A phenylalanine on one of the target's strands lay beneath the binder's first helix, amid a largely hydrophobic surface. The target was a TF-B3 domain-containing protein from Malvaceae, possibly a single domain of it, and the binder was a 68-residue minibinder with three helices. Every structure and binding outcome here was a prediction, with no measured affinity behind it.

Target sequence: MELCSKILKRTDVEVRLSFPTATMRKHFRLDQEGGKSVDFKVTDKYAKVWPFRLYTRNNGHPKPVLTKGWINFVKKNKLRVGDKVIFFVHENGDQLGIRVQRNIKLLGQEHWAEYM

Starting binder: QNPEEVSPEEFRAFMFFMYLRMMQNASSARSRRRIRRFMRIYQRFLERGENSPDEFWAEFEAEEEEDQ

Predicted starting complex, target first:
Amino acid sequence: MELCSKILKRTDVEVRLSFPTATMRKHFRLDQEGGKSVDFKVTDKYAKVWPFRLYTRNNGHPKPVLTKGWINFVKKNKLRVGDKVIFFVHENGDQLGIRVQRNIKLLGQEHWAEYM
Amino acid sequence: QNPEEVSPEEFRAFMFFMYLRMMQNASSARSRRRIRRFMRIYQRFLERGENSPDEFWAEFEAEEEEDQ
């Protein structure tokens, strides 16, 4: 089951992975999450394990981002702007996976191809 | 427009953050059952096209009370 996906922007490739949270601060109780971090691991399609840290910034408008481990993943796997990153959960709910799709253009039509 | 709904992208980010918090504390059969309940309710929201974090939380809490 897919939990979340994002088409990577320039800052997502160069700095950190951000999430669209502009209108949901009150719903997440994000004012209580400022300065907190969550360490977790994802498994790619090659069974490699990648550690990440979700950090919620504490500067008036809490903003969760993946910081630790994210840029290493981008560099090692040669991700680029326009790639789609997908976080999903296996059927039993206790294993988190990551997949990457790449947009390719063939005969003027766009296709999402599995990159990793 | 329902003021409690967020964009589909924001709702999915909410679900991702909630999952990560639950997995941080997952060390028992109770915790694993709680995660399966989370995934089941989320599947229903996807099928219904619903994007309300408050409604999700209300359904999740109601079913958790039934387990006590």
């Amino acid at each position: 089951m897919e939990l979340c996906s994002k088409i990577l922007k320039r800052t997502d490739v160069e700095v950190r992975l951000s999430f669209p949270t502009a209108t949901m601060r009150k719903h997440f109780r994000l004012d209580q999450e400022g300065g907190k971090s969550v360490d977790f691991k994802v498994t790619d399609k090659y069974a490699k394990v990648w550690p990440f840290r979700l950090y919620t910034r504490n500067n008036g408008h809490p903003k969760p981002v993946l910081t630790k481990g994210w840029i290493n993943f981008v560099k090692k796997n040669k991700l680029r702007v326009g790639d789609k990153v997908i976080f999903f959960v296996h059927e039993n709910g206790d294993q988190l996976g990551i997949r990457v799709q790449r947009n390719i253009k063939l005969l003027g039509q766009e296709h999402w191809a599995e990159y990793m | 427009q329902n003021p409690e709904e967020v964009s589909p992208e924001e709702f999915r980010a909410f679900m991702f953050f909630m999952y990560l918090r639950m997995m941080q504390n997952a060390s028992s059969a109770r915790s694993r059952r709680r995660i399966r309940r989370f995934m089941r309710i989320y599947q229903r929201f996807l099928e219904r096209g619903e994007n309300s974090p408050d409604e999700f939380w209300a359904e999740f809490e109601a079913e958790e009370e039934e387990d006590q």

That phenylalanine, the target's Phe19, touched the binder's Phe16 and Phe17. The binder's second helix lay against the target's N-terminal strand and the region from Val89 to Gly93, while its third reached the target's His27. Each design was made from the best design so far and compared with it.

Met23→Leu, in the binder's first helix, was predicted to be tolerated. Leucine rested against the target's Asp94 just as methionine had, so a similarly sized nonpolar side chain seemed to serve equally well. The starting design was kept.

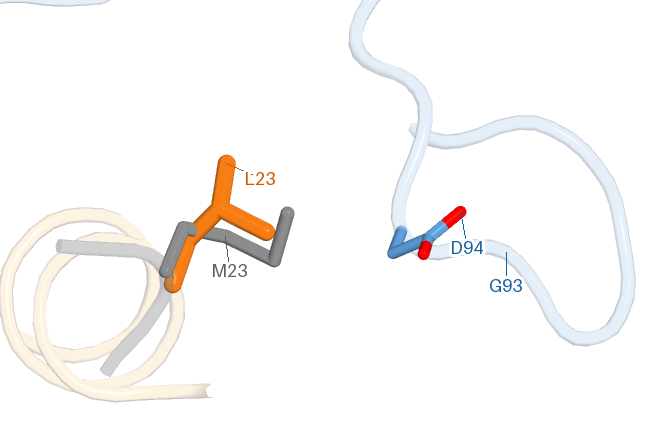
Met23→Leu beside the target's Gly93 and Asp94, with the old side chain in gray, the new one in orange and target residues in blue. The close-ups each come from a single predicted structure, whose polar contacts are dashed; some don't hold up in repeat predictions, and the text doesn't count them.

Tyr19→Phe, also in the first helix, was predicted to improve binding and was carried forward. Removing the hydroxyl cost a hydrogen bond to the target's Gly93 backbone, but the ring stayed against target residues Leu3, Val89 and Leu96. The binder's Met23 gained contact with Leu96 as Phe16 lost it, and its Met39 reached Gly93. In such hydrophobic surroundings, the hydrogen bond may not have repaid the cost of stripping water from the hydroxyl.

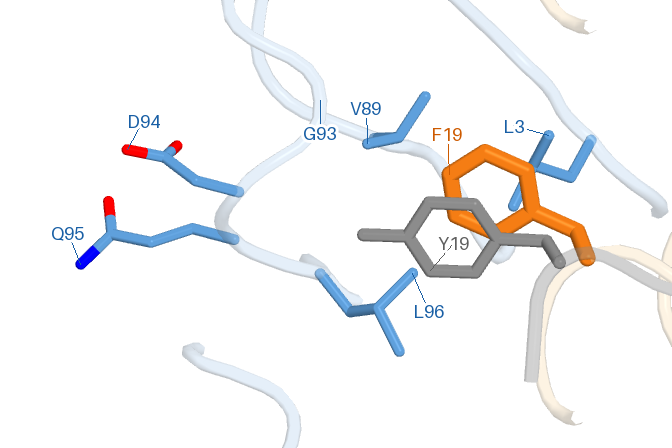
Tyr19→Phe among the target's Leu3, Val89, Gly93 and Leu96.

Ile35→Pro/Met39→Arg, both in the second helix, was predicted to impair binding. Proline lost isoleucine's contact with the target's Gly93, while arginine kept methionine's contacts with the target's Met1, Val89 and Gly93. Proline could have disturbed the helix, or the charge could have suited its nonpolar neighbours poorly; this design could not separate the two.

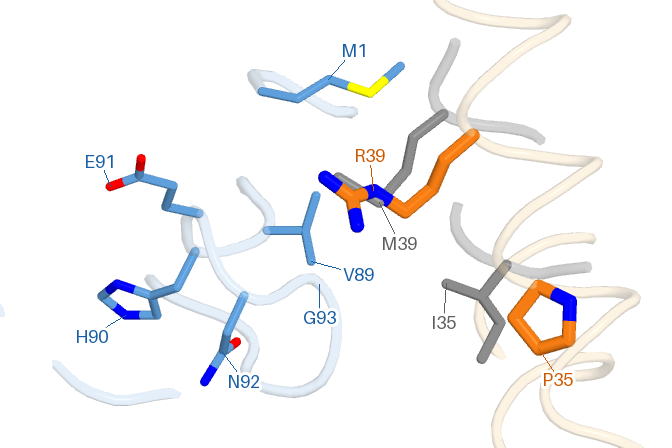
Ile35→Pro/Met39→Arg near the target's Met1, Val89 and Gly93.

Phe17→Trp left predicted binding essentially unchanged and was not adopted. The first-helix phenylalanine had touched the target's Leu54 and Pro64. Tryptophan kept Leu54 and traded Pro64 for the target's Phe28, Lys36, Val38 and Thr56. There was apparently room for a larger ring, but no reward for filling it.

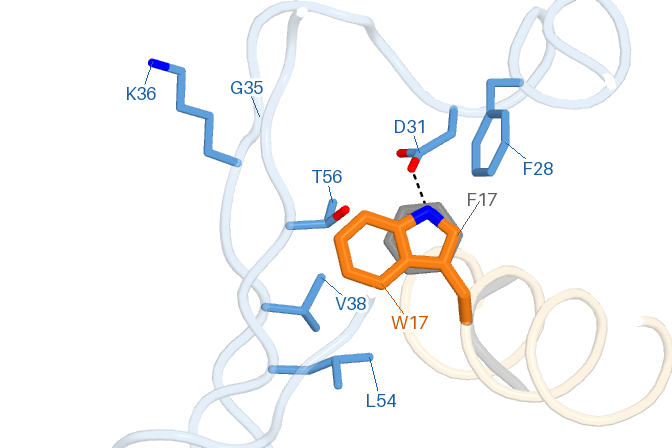
Phe17→Trp with the target's Phe28, Lys36, Val38, Leu54 and Thr56.

Met23→Ala/Pro53→Ser was predicted to be damaging. Alanine no longer reached the target's Asp94 and Leu96, and the third-helix serine touched the target's Phe28 where proline had touched His27. Lost nonpolar packing was a plausible cause, though either replacement could have been responsible.

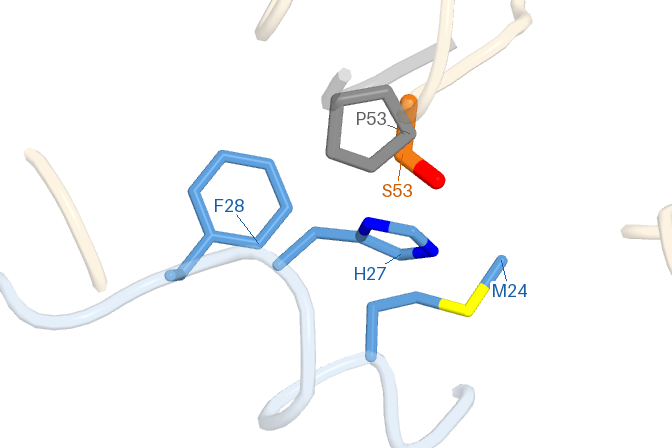
Pro53→Ser near the target's Met24, His27 and Phe28.

With Ile35→Met/Leu46→Ala, binding was predicted to suffer. Methionine only brushed the target's Gly93 and Asp94, whereas isoleucine had sat against Gly93. Alanine, further along the second helix, gave up leucine's faint contact with the target's Met1 and Glu2. Both positions had loosened, so neither could be singled out.

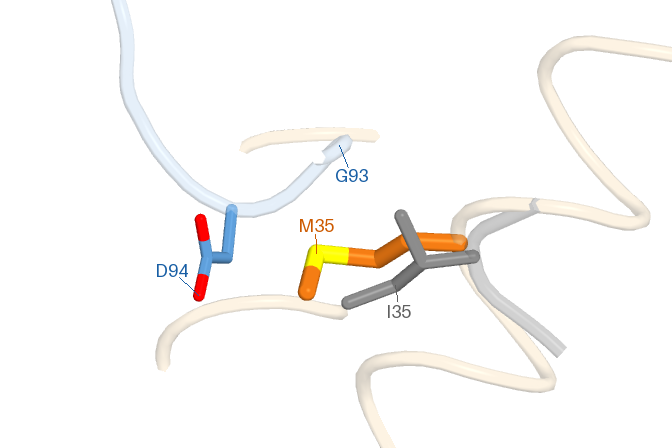
Ile35→Met beside the target's Gly93 and Asp94.

Glu10→Ile/Met23→Phe made little predicted difference and was set aside. Early in the first helix, glutamate had hydrogen-bonded to the side chain and backbone of the target's Thr23; isoleucine instead lay against the target's Pro20, Thr21 and Ala22. Phenylalanine kept methionine's contacts and added the target's Gln95. Either the hydrogen bonds contributed little or the new packing offset their loss.

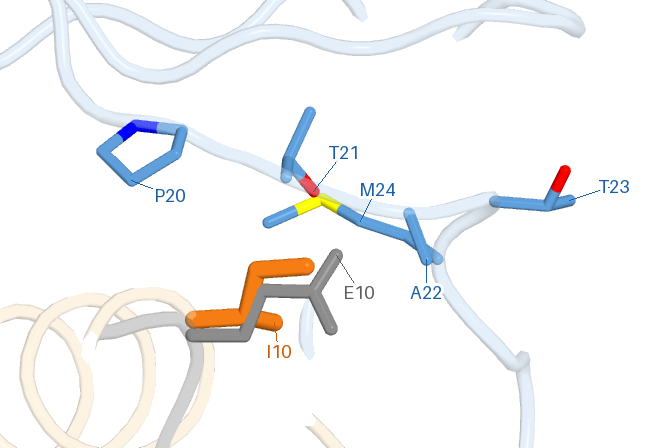
Glu10→Ile along the target's stretch from Pro20 to Met24.

Glu9→Ala was predicted to be neutral and was not retained. Both side chains merely grazed the target's Pro20, consistent with a first-helix position on the rim of the interface whose charge mattered little.

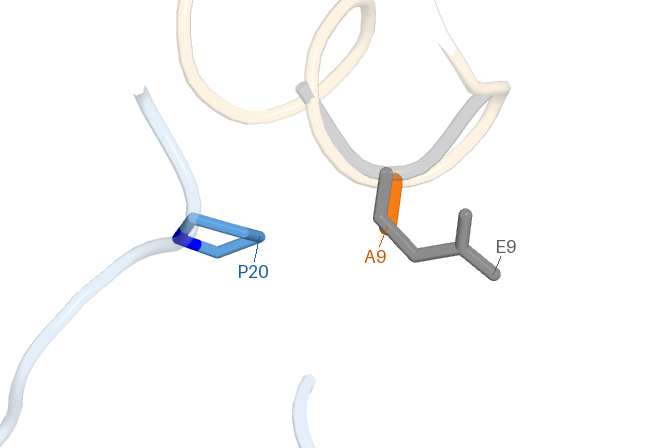
Glu9→Ala next to the target's Pro20.

Asp54→Ala, in the third helix, was predicted to be tolerated, though it was not kept. Aspartate's hydrogen bond to the target's His27 gave way to a glancing contact. Exposed hydrogen bonds compete with water, which could explain why this one appeared dispensable.

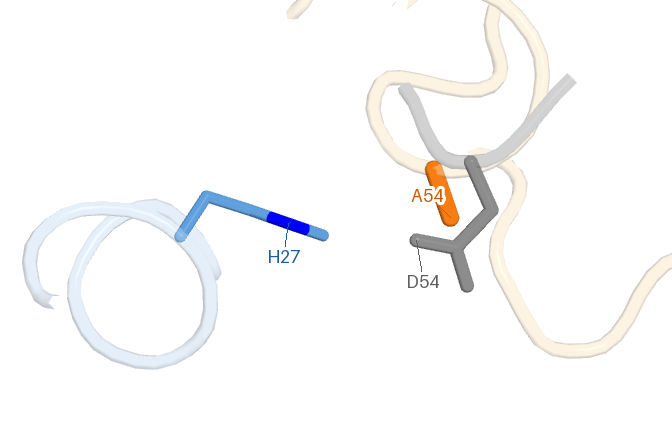
Asp54→Ala beside the target's His27.

Leu20→Phe/Asp54→Glu was predicted to impair binding severely. In the first helix, leucine had touched the target's Phe40; the new ring also reached the target's Leu54 and Leu96. Meanwhile the binder's Phe16 lost Phe40, its Phe17 lost Leu54, and glutamate made no lasting contact. Since alanine had been tolerated at position 54, crowding by the ring was the likelier cause, although it was not tested alone.

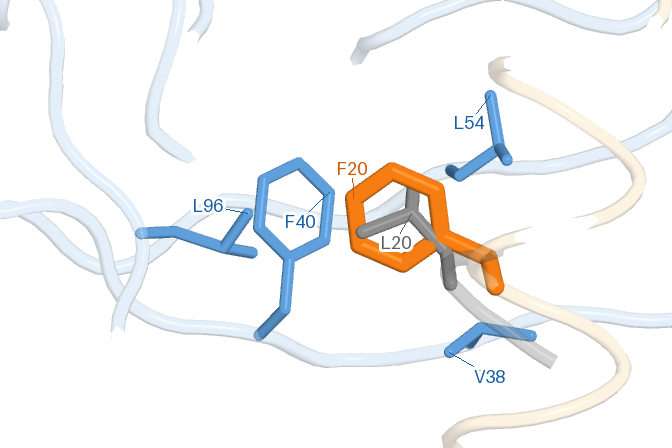
Leu20→Phe among the target's Val38, Phe40, Leu54 and Leu96.

For Phe17→Arg/Ile35→Leu, the prediction was weaker binding. Arginine formed a salt bridge with the target's Asp31 and touched its Leu54 and Thr56, but left Pro64. Leucine scarcely met the target's Gly93. The salt bridge apparently did not make up for losing an aromatic ring, isoleucine's fit, or both.

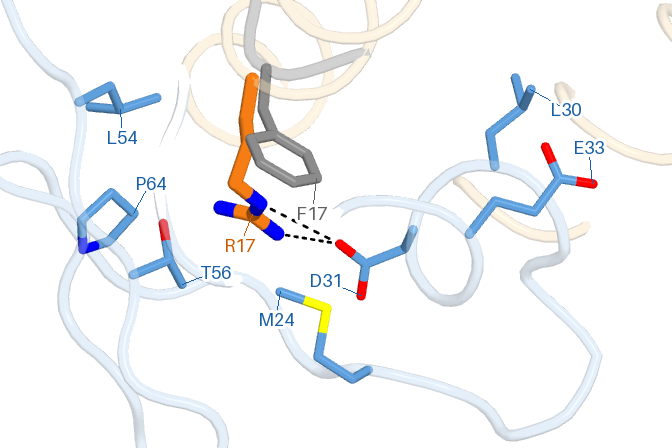
Phe17→Arg with the target's Asp31, Leu54, Thr56 and Pro64.

Ile35→Ser/Leu46→Arg was also predicted to be damaging. Serine stayed against the target's Gly93 and hydrogen-bonded to its backbone, while arginine turned a faint contact into a hydrogen bond with the target's Glu2 backbone. However, the binder's Met23 lost the target's Leu96, and its Met39 lost Gly93. The polar gains may have been worth less than the nonpolar packing surrendered.

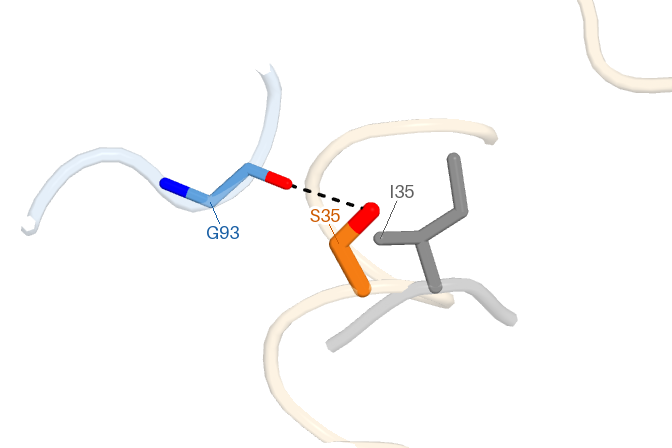
Ile35→Ser against the target's Gly93.

Met18→Leu had no clear effect on predicted binding and was left behind. Neither side chain made a consistent contact with the target from this first-helix position, so the conservative exchange probably had little to act on.

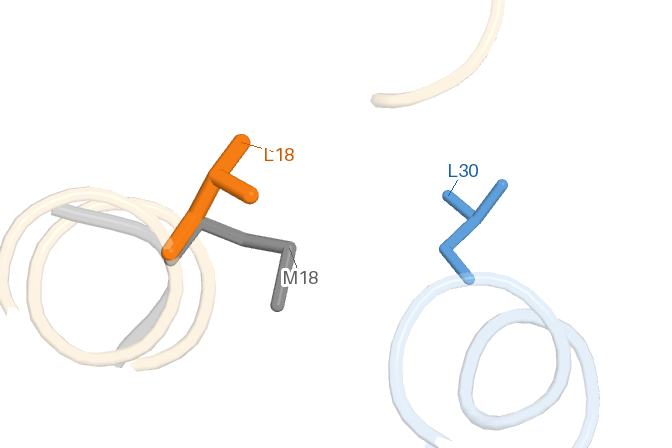
Met18→Leu near the target's Leu30.

Phe16→Met was predicted to be severely damaging. Methionine touched the same target residues as phenylalanine had, Leu3, Cys4, Phe19, Phe40 and Phe87, so the identity of its neighbours did not explain the loss. A flat, rigid ring probably filled this aromatic-rich pocket in a way that a thinner, flexible chain could not.

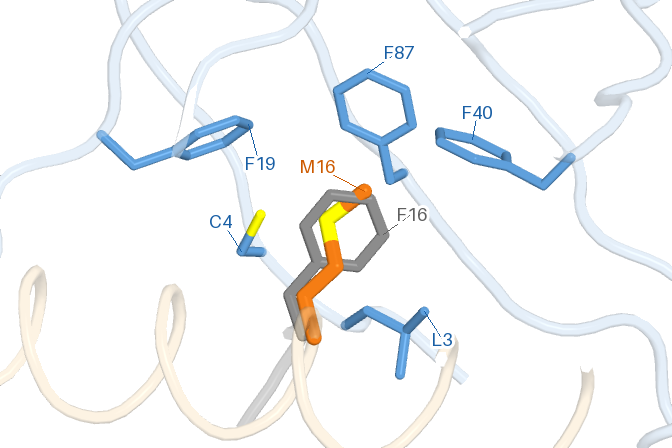
Phe16→Met among the target's Leu3, Cys4, Phe19, Phe40 and Phe87.

Tyr42→Trp, in the second helix, was predicted to impair binding. Tryptophan still lay against the target's Met1 and Leu3 but lost tyrosine's hydrogen bond to the Leu3 backbone. The binder's Met39 also lost the target's Val89 and Gly93. Tyrosine seemed to offer both the appropriate size and a well-placed hydroxyl for this strand.

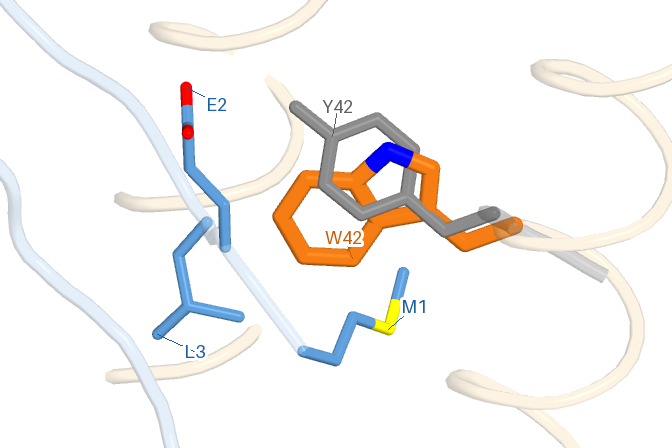
Tyr42→Trp beside the target's Met1, Glu2 and Leu3.

Arg21→Met was predicted to be tolerated, without displacing the best design so far. The first-helix arginine's salt bridge with the target's Glu33 disappeared, while methionine kept the target's Val38 and added its Phe28. Nonpolar contact seemed an adequate substitute for the charge pair.

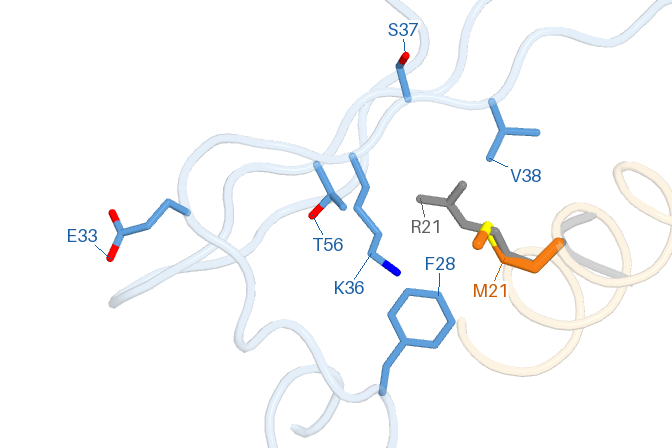
Arg21→Met with the target's Phe28, Glu33 and Val38.

Met39→Leu/Leu46→Lys was predicted to be advantageous, and both replacements were carried forward. Leucine at 39 kept the target's Met1 and Val89 while releasing Gly93. Lysine hydrogen-bonded to the backbone of the target's Glu2, which the old leucine had only skimmed. Arginine had made that bond in a design that fared worse, so the bond alone did not guarantee a gain, and credit belonged to the pair.

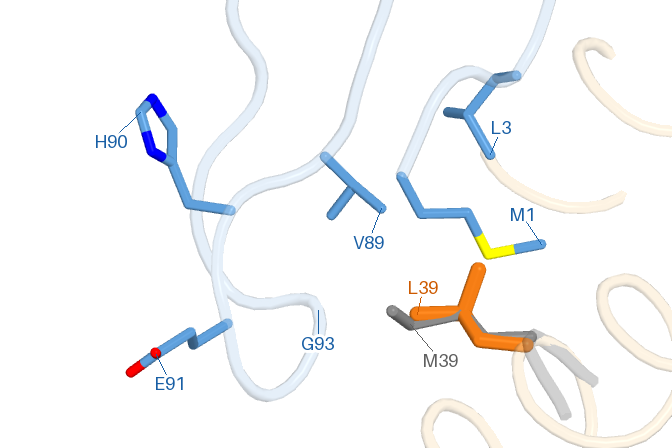
Met39→Leu near the target's Met1, Leu3, Val89 and Gly93.

Arg12→Lys/Ile35→Val left predicted binding about level and was not taken up. Lysine preserved the first helix's contact with the target's Cys4, and valine preserved the contact with its Gly93. Valine branches next to the backbone as isoleucine does, unlike proline, methionine, leucine or serine. That shape may have suited the glycine surface, though position 35 was never changed alone.

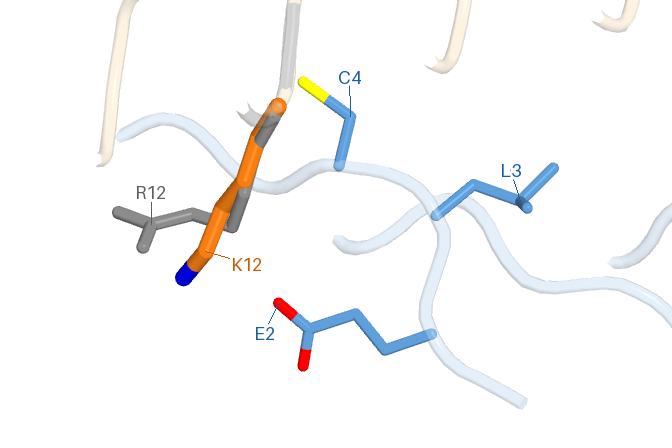
Arg12→Lys beside the target's Glu2, Leu3 and Cys4.

Asp54→Ala, tried on the updated binder, was again predicted to be neutral and was not kept. By then aspartate itself made only passing contact with the target's His27, as did alanine, so there was little to lose.

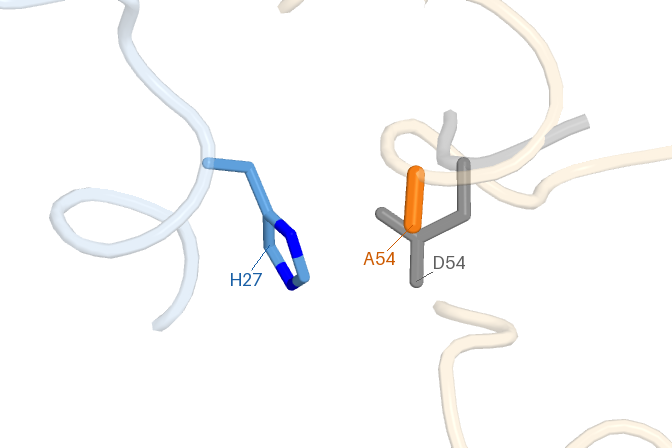
Asp54→Ala next to the target's His27.

The best design overall carried Tyr19→Phe/Met39→Leu/Leu46→Lys. It was predicted to bind better than the starting design, and its interface was modelled with confidence.

Final binder: QNPEEVSPEEFRAFMFFMFLRMMQNASSARSRRRIRRFLRIYQRFKERGENSPDEFWAEFEAEEEEDQ

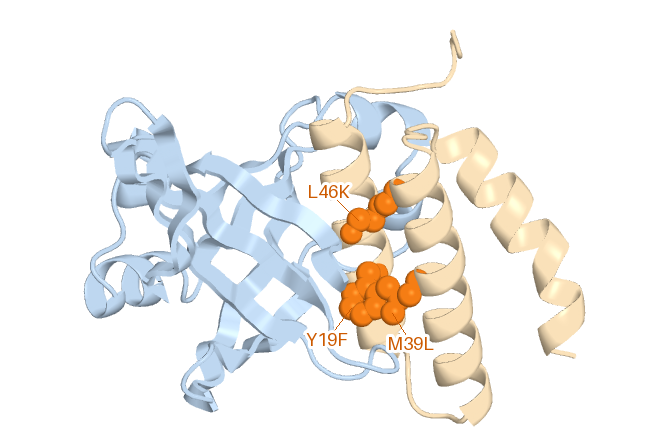
The final complex, with the target in pale blue, the binder in pale orange and side chains that differ from the start as orange spheres.

On this target, the predictions favored a closely fitted hydrophobic face on the binder's first helix. Phenylalanine at 16 had the strongest support, in the pocket formed by the target's Leu3, Cys4, Phe19, Phe40 and Phe87. Beside it, they favored phenylalanine or tryptophan at 17, phenylalanine over tyrosine at 19, probably nothing bulkier than leucine at 20, and a sizeable nonpolar side chain at 23. On the second helix, they favored isoleucine or valine at 35 against the target's Gly93, tyrosine at 42 bonded to the target's Leu3 backbone, and leucine at 39 together with lysine at 46.

Binder positions 9, 18, 21 and 54 accepted single replacements without predicted gain or loss. The changes to avoid were methionine at 16 and tryptophan at 42 and, on the weaker evidence of paired replacements, phenylalanine at 20 and arginine at 17 or 39. Extra contacts, hydrogen bonds and salt bridges were not dependable signs of better predicted binding; preserving the fit of the hydrophobic core appeared to matter more.